Researcher: The target is a DUF4402 domain-containing protein from Sphingomonas, possibly one domain of it: MKMFARLFICVSATLMPAAVMAQTSASGTGSLTVIQPLTITKNADLQFGSVVRPVSAAGAVAVAVTGARTVTGDIQALASGDTPQAARFTISGEGGHALSVTIPASFTLANGAQSLVVTTTNNLTGALSAQTLSGTAGGAGTLDVRVGGTVALATTTPAGLYTGAFTVSTAYN

The starting binder is a nanobody, numbered sequentially along its chain: QVQLVESGGGLVQAGGSLRLSCAASGFTISNVLMYWYRQAPGKEREWVAAIIPPGDITEYADSVKGRFTISRDNAKNTVYLQMNSLKPEDTAVYYCYVLYPEEYWGQGTQVTVSA

The predicted pose of the binder on its target:
């Protein structure tokens, strides 16, 4: 006679829900525009042809951007020798894109120690620094550049061949 | 655009002097052949003087040699004609002229030389 009380030990495991870490994100984008390189091609040199020096009145020889030659004073223009022509260049690149063109205002023709000055003209309208290629973006574009000039001759200008170089340059804006 | 504007004409007695000016715009005169021409009543336009680059060589019609002097001031973009010992035969409209590469004429300035 006498029954003992039983002690029960319960271990309670508490299950906590795992916290899911909320991630925050933002998407960015990248972009790159690729355009065609500028090229410049010389199609023709500036040629004044052959003239007879003035005898009694100084004169000029002019070649327009159209290639037409005009003379003043008593200069006699000859049909022999080089055909008079304007210089011609083709600029090619990204259609419709803005560009700058550099054309020297003058350059020198030399014959040994003797020199003549060419004053240049061109066919471009508006500022040379604010030109535009033909066409539209995504396609090819061009710009036709023509360079004419004027040379003064005195009655004392030494005879001979006068030659010189000039540079036309271009860059995208 | 190229433009030439003459000034300095007027009435002067024989033996007197005048200085004409030609103000240029639309181009720089420094490397360009510049001319003076004149036209008397009922006559063809005739060459008077030229100033020739480089070095500003000057050339004159025989009728004005020793009396007229062409010069330029590149800073003012202006050509001058100094006319001394004026004669009644110098009475004309005086024009500034350039080939660049087209022909350009000024409007002219009247010079009248009284006996």
């Amino acid at each position: 006679m006498k029954m003992f009380a039983r002690l029960f030990i319960c271990v309670s495991a508490t299950l906590m829900p795992a916290a899911v870490m909320a991630q925050t994100s933002a998407s960015g984008t990248g972009s790159l525009t690729v355009i065609q390189p500028l090229t410049i091609t010389k199609n023709a040199d500036l040629q004044f042809g052959s003239v007879v020096r003035p005898v009694s009145a100084a004169g000029a020889v002019a070649v327009a951007v159209t290639g037409a030659r005009t003379v003043t004073g008593d200069i006699q223009a000859l049909a022999s020798g080089d055909t008079p022509q304007a210089a011609r260049f083709t600029i090619s690149g990204e259609g419709g894109h803005a560009l700058s063109v550099t054309i020297p205002a003058s350059f020198t023709l030399a014959n040994g120690a003797q020199s003549l000055v060419v004053t240049t003209t061109n066919n471009l309208t508006g500022a040379l620094s604010a030109q535009t290629l033909s066409g539209t973006a995504g396609g090819a574009g061009t710009l036709d550049v023509r360079v004419g000039g004027t040379v003064a001759l005195a009655t004392t200008t030494p005879a001979g061949l006068y030659t010189g170089a000039f540079t036309v340059s271009t860059a995208y804006n | 655009q190229v433009q030439l504007v003459e000034s300095g004409g007027g009435l002067v007695q024989a033996g007197g002097s005048l200085r004409l000016s030609c103000a240029a715009s639309g181009f720089t005169i420094s490397n360009v052949l510049m001319y003076w021409y004149r036209q008397a009543p009922g006559k063809e336009r005739e060459w008077v003087a030229a100033i020739i680059p480089p070095g500003d060589i000057t050339e004159y019609a025989d009728s004005v040699k020793g009396r007229f002097t062409i010069s330029r001031d590149n800073a003012k973009n202006t050509v001058y004609l100094q006319m001394n010992s004026l004669k009644p035969e110098d009475t004309a409209v005086y024009y500034c002229y350039v080939l660049y590469p087209e022909e350009y004429w000024g409007q002219g300035t009247q010079v009248t030389v009284s006996a």

Modeller: All structures and outcomes here come from prediction, and none from measurement.

Researcher: What does I52F do in the binder's CDR2?

Modeller: Computed binding goes down sharply. I52 rests against the target's A58, A152 and A154, and with phenylalanine the model cannot place the binder reliably. Alanines offer a shallow nonpolar surface that suits a compact side chain, so the ring is probably too bulky.

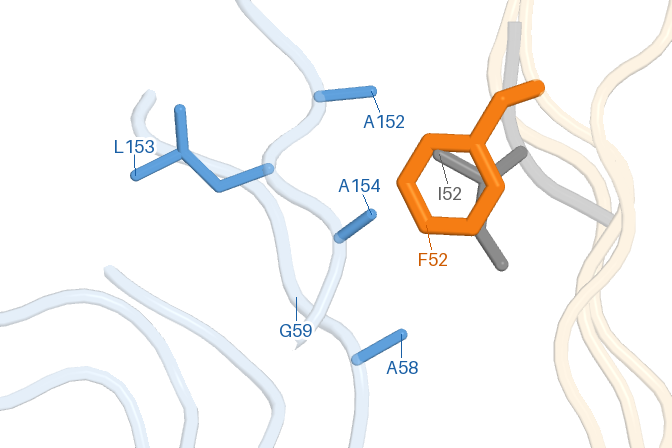
I52F beside target A58, A152 and A154, with the old side chain gray, the new one orange and target residues blue. The close-ups each come from a single predicted structure, whose polar contacts are dashed; a bond that most other predictions lack is treated as absent in the text.

Researcher: And L33I, in CDR1?

Modeller: That mutant ranks far worse than the reference, which is still the starting design. L33 lies over the target's G59, A60 and A152, and the isoleucine version has no convincing docked arrangement. The two side chains are equal in size, which points to shape: isoleucine branches right next to the backbone and may not settle against such small residues.

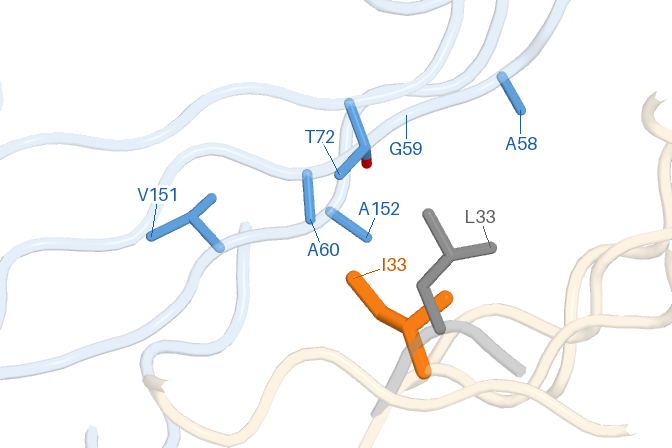
L33I with target G59, A60 and A152.

Researcher: What about the binder's Y35F?

Modeller: It is expected to hurt. Y35 leans on the target's T72 and hydrogen-bonds both to that residue and to the backbone of A58. Phenylalanine keeps the ring but lacks the hydroxyl, and the predicted complex becomes uncertain. I infer that those hydrogen bonds help hold the binder in position.

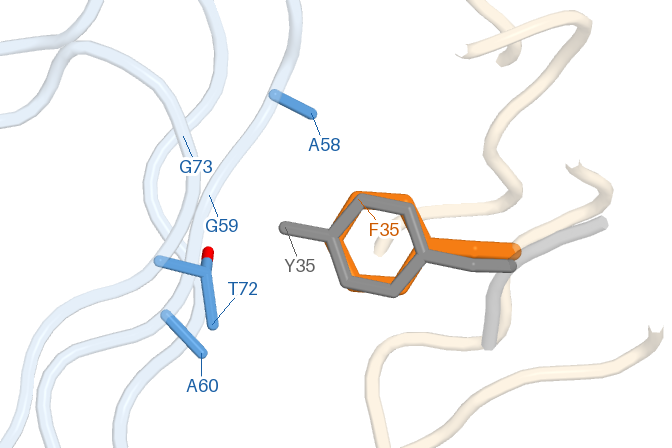
Y35F near target A58 and T72.

Researcher: How does the same exchange fare in CDR3, as Y97F?

Modeller: The calculation favors it, and this mutant becomes the reference. Tyrosine and phenylalanine both sit against the target's T72, so the contacts do not explain the gain. Unlike Y35, though, Y97 has no hydrogen bond with the target to lose. Removing an unpaired hydroxyl may make the ring easier to bury.

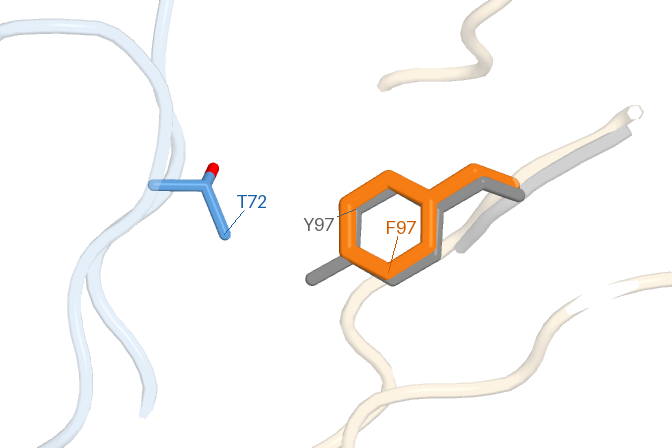
Y97F next to target T72.

Researcher: With F97 in place, what does I52F give?

Modeller: It ranks far below the new reference. Here I52 touches the target's A58 and A154, and the larger ring again leaves the binding mode unresolved. The CDR3 change evidently does nothing to relieve the likely crowding in CDR2.

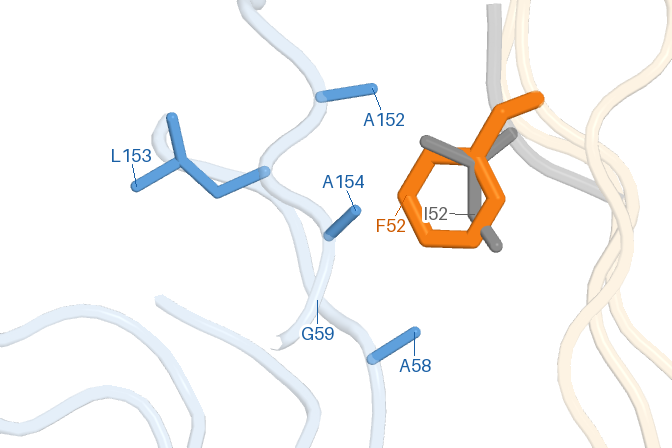
I52F in the F97 background, with target A58, A152 and A154.

Researcher: What happens with L33V?

Modeller: By the model, this mutant is much less likely to bind. In the reference, L33 covers the target's A58, G59, A60 and A152, while valine yields no dependable complex. Valine is shorter than leucine and shares isoleucine's early branch, so both results suggest a need for leucine's shape, with the fork farther from the backbone.

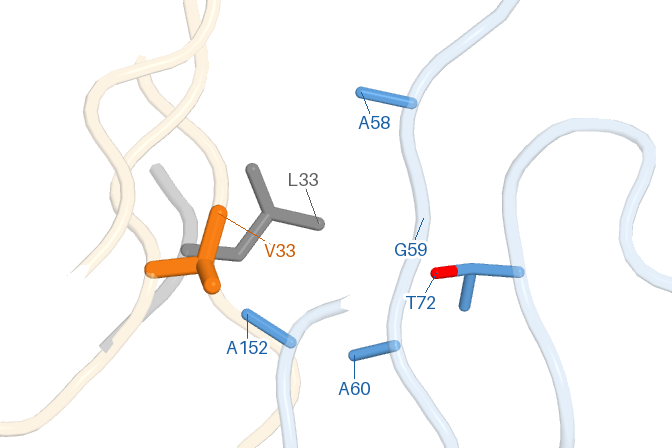
L33V among target A58, G59, A60 and A152.

Researcher: How about E59F, in CDR2?

Modeller: It is strongly disfavored by the calculation. The binder's E59 hydrogen-bonds to the backbone of target A58 and T155, and also bonds to and rests on the T155 side chain. With phenylalanine, no trustworthy placement emerges. A carboxylate can accept hydrogen bonds from exposed loop amides and a threonine hydroxyl, whereas the ring would presumably cover those groups without satisfying them.

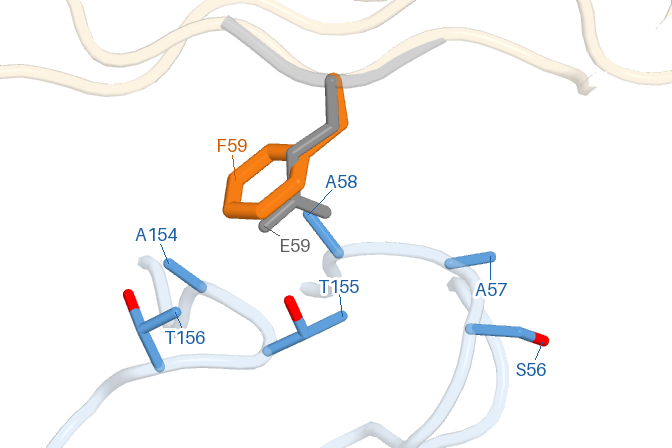
E59F laid onto the earlier design's pose, near target A58 and T155.

Researcher: Does N31Q in CDR1 change anything?

Modeller: Computed binding goes down. Both asparagine and glutamine touch the target's V117 and form a hydrogen bond from their own backbone to T119. The contacts therefore give no clear reason for the decline, although the longer, more flexible side chain may fit less neatly.

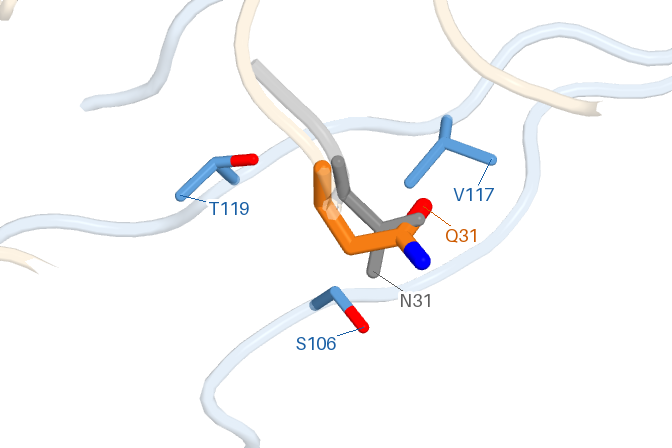
N31Q beside target V117 and T119.

Researcher: What is the outcome for L99A, in CDR3?

Modeller: It is expected to hurt badly. L99 spreads across the target's A60, A62, T70, V71 and T72, and with alanine the model finds no reliable way to dock the binder. That patch of small residues is rich in methyl groups, and alanine probably leaves much of it uncovered.

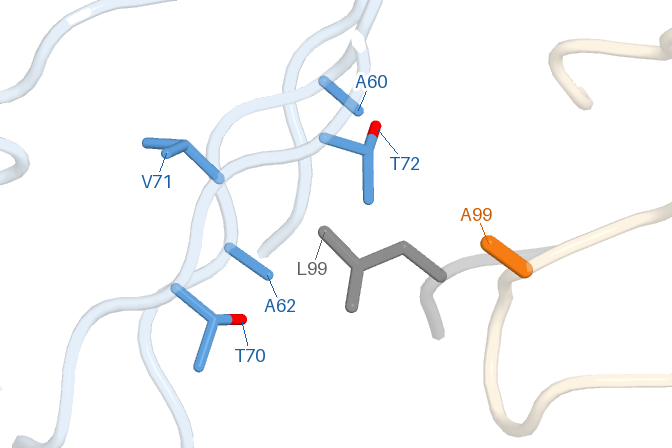
L99A facing target A60, A62, T70, V71 and T72.

Researcher: And L99V at the same position?

Modeller: This ranks worse than the reference too, though by less. Of leucine's partners on the target, valine keeps only T72, and the binder's Y35 also stops packing against that threonine. The order of leucine, valine and alanine suggests that this position depends on nonpolar reach.

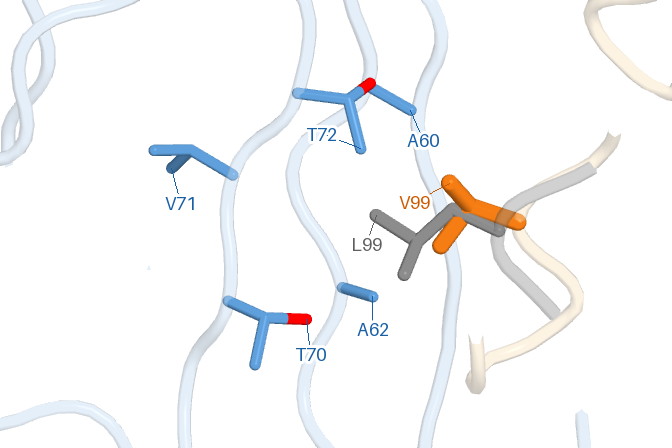
L99V with target A60, A62, T70, V71 and T72.

Researcher: What about its neighbor, Y100G?

Modeller: The model makes this mutant less likely to bind. Y100 lies along the target's T119 and T121 and hydrogen-bonds to the backbone of T120, whereas glycine only grazes A62 and T150. The loss spreads: binder V32 parts from target T119, and binder L99 from target T70 and V71. The tyrosine may thus steady its neighbors as well as cover the threonines.

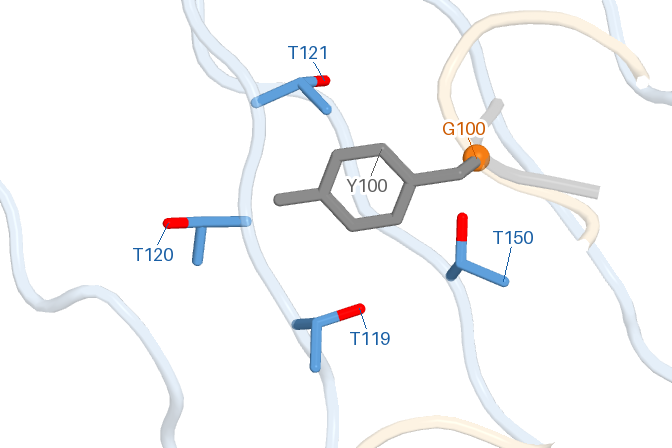
Y100G near target T119, T120, T121 and T150.

Researcher: Back in CDR2, how does I52T do?

Modeller: Computed binding drops steeply. Isoleucine's contact with the target's A58 and A154 gives way to a complex the model cannot settle on. Threonine is smaller and brings a hydroxyl to a nonpolar spot. Taken with the phenylalanine results, this suggests that the position needs both hydrocarbon character and about isoleucine's size.

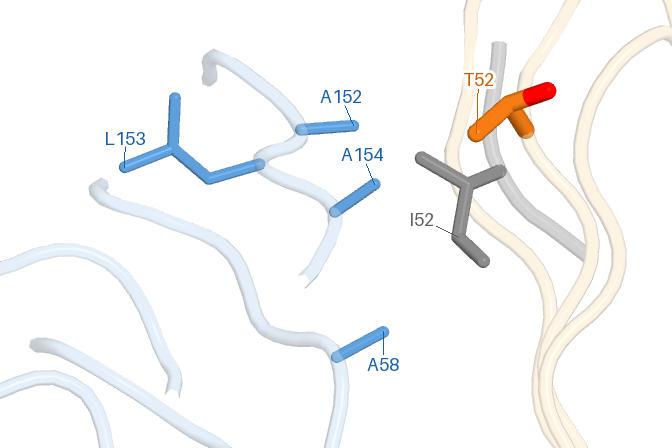
I52T beside target A58 and A154.

Researcher: What does P101D do in CDR3?

Modeller: It ranks far better and becomes the reference, keeping F97. Proline touches the target's A64, while aspartate sits against T121. Elsewhere, binder V32 gains contact with target T150, and the backbone of binder L99 forms a hydrogen bond to that same threonine. Aspartate shows no salt bridge, so I infer that the benefit is largely indirect: a short side chain without proline's ring may let the loop seat more closely.

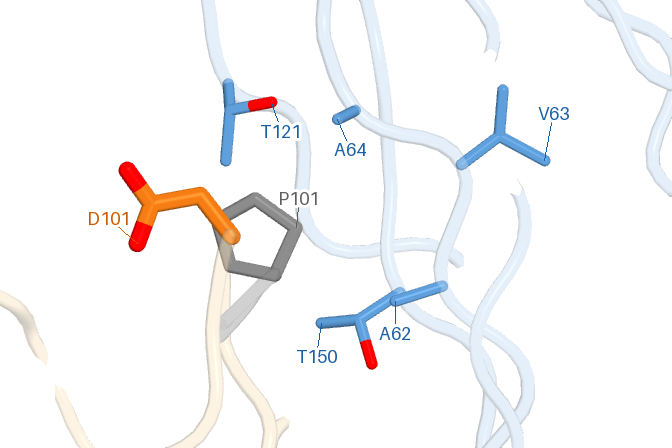
P101D with target A64, T121 and T150.

Researcher: And P53N, a proline mutation in CDR2?

Modeller: The calculation disfavors it heavily. P53 rests on the target's A152, but asparagine makes no lasting contact. Binder P54 also loses target V117, V32 loses target T150, and Y35 loses a hydrogen bond that the reference makes to the backbone of target G73. Such scattered losses suggest that this proline holds a loop shape on which the wider fit depends.

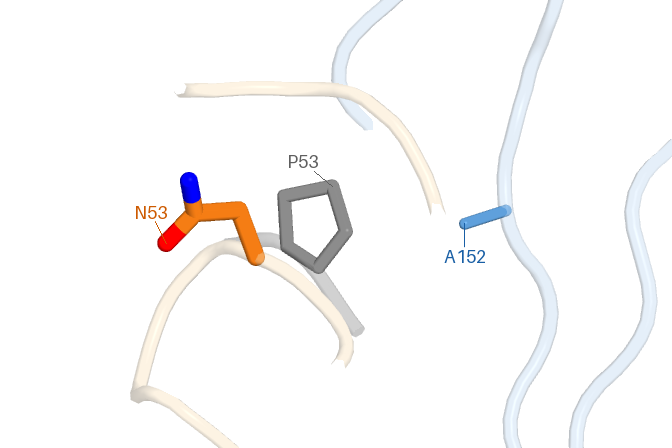
P53N next to target A152.

Researcher: What happens with D101E?

Modeller: It is expected to hurt a great deal. Glutamate keeps the target's T121 and reaches A64, and binder E59 picks up target A154. However, target T150 loses both its contact with binder V32 and its hydrogen bond to the L99 backbone, the interactions that arrive with aspartate. The charge is unchanged, so length is the likely cause. Both proline and glutamate touch A64 and lack those T150 interactions, and both rank far below aspartate.

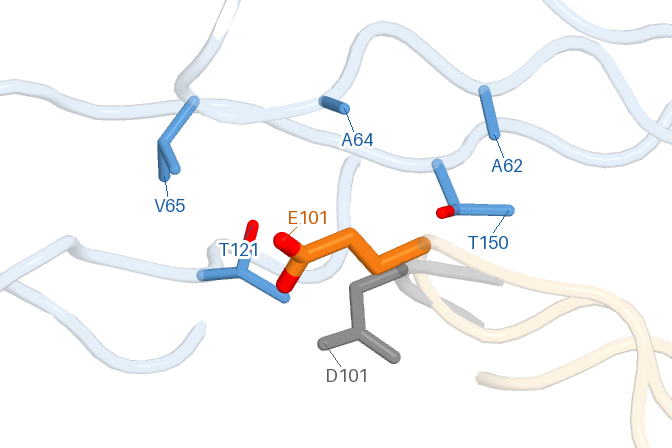
D101E near target A64, T121 and T150.

Researcher: How does L33V fare with both F97 and D101 present?

Modeller: It ranks far worse here as well. L33 still spans the target's A58, G59, A60 and A152, and shortening it to valine again leaves the binder's placement in doubt. The altered CDR3 apparently cannot compensate for a poor fit at this position.

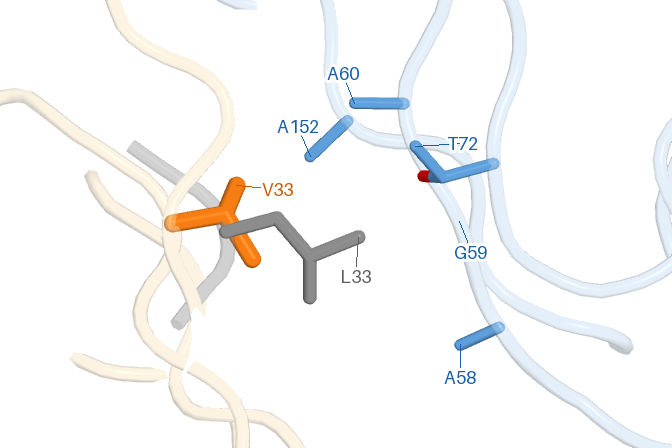
L33V in the F97 and D101 background, with target A58, G59, A60 and A152.

Researcher: What about P53L?

Modeller: By the model, binding becomes much less likely. Leucine fails to keep proline's contact with the target's A152 and finds no steady replacement. The backbone of binder Y100 gains a hydrogen bond to target T150, but the L99 backbone loses its own. Binder V32 also leaves that threonine, and E59 stops packing against target T155. Since polar and nonpolar replacements both do poorly, proline's ring and backbone constraint are probably what matter.

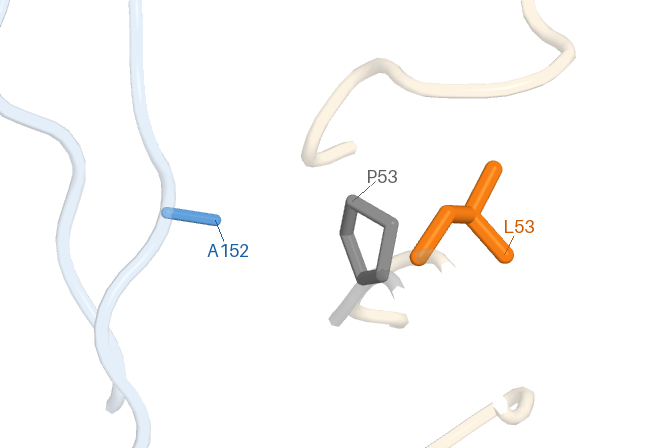
P53L next to target A152.

Researcher: And N31S, in CDR1?

Modeller: Computed binding goes down. Serine keeps the backbone hydrogen bond to the target's T119 and adds one from its side chain, but gives up asparagine's contact with V117. The extra bond does not appear to make up the difference. With glutamine also disfavored, asparagine's intermediate length may fit best.

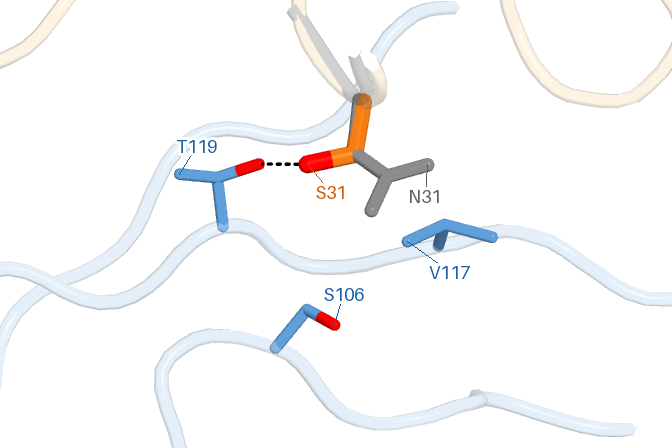
N31S beside target V117 and T119.

Researcher: Which design comes out best overall?

Modeller: The one carrying Y97F and P101D. It ranks far better than the start, and its predicted interface is confident. Its sequence is: QVQLVESGGGLVQAGGSLRLSCAASGFTISNVLMYWYRQAPGKEREWVAAIIPPGDITEYADSVKGRFTISRDNAKNTVYLQMNSLKPEDTAVYYCFVLYDEEYWGQGTQVTVSA

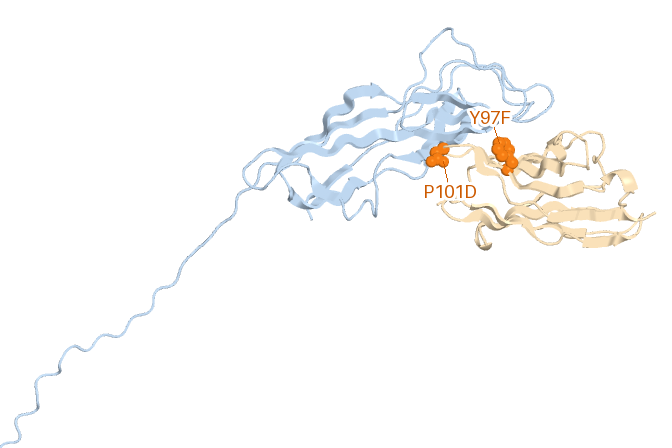
The whole final complex, with the target pale blue, the binder pale orange and the side chains that differ from the start as orange spheres.

Researcher: What does this target want from a binder?

Modeller: The predictions favor closely fitted nonpolar side chains over a surface rich in alanine and threonine. The binder's L33 covers target A58 to A60 and A152, I52 meets target A58 and A154, and L99 spans target A60, A62 and T70 to T72. Binder P53 sits on target A152 and probably shapes CDR2, while F97 needs no hydroxyl against target T72.

Polar groups are favored where they have partners: binder Y35 with target T72 and the A58 and G73 backbone, and binder E59 with target A58 and T155. The calculation also prefers the binder's N31 by target V117 and T119, Y100 along target T119 and T121, and a short aspartate at 101, which accompanies the contacts of binder V32 and L99 with target T150.

On the binder, the predictions argue against early branching at 33, a bulky ring or small polar residue at 52, shortening 99 or 100, replacing P53, changing the length of 31 or lengthening D101, and removing the hydrogen-bonding groups at 35 and 59.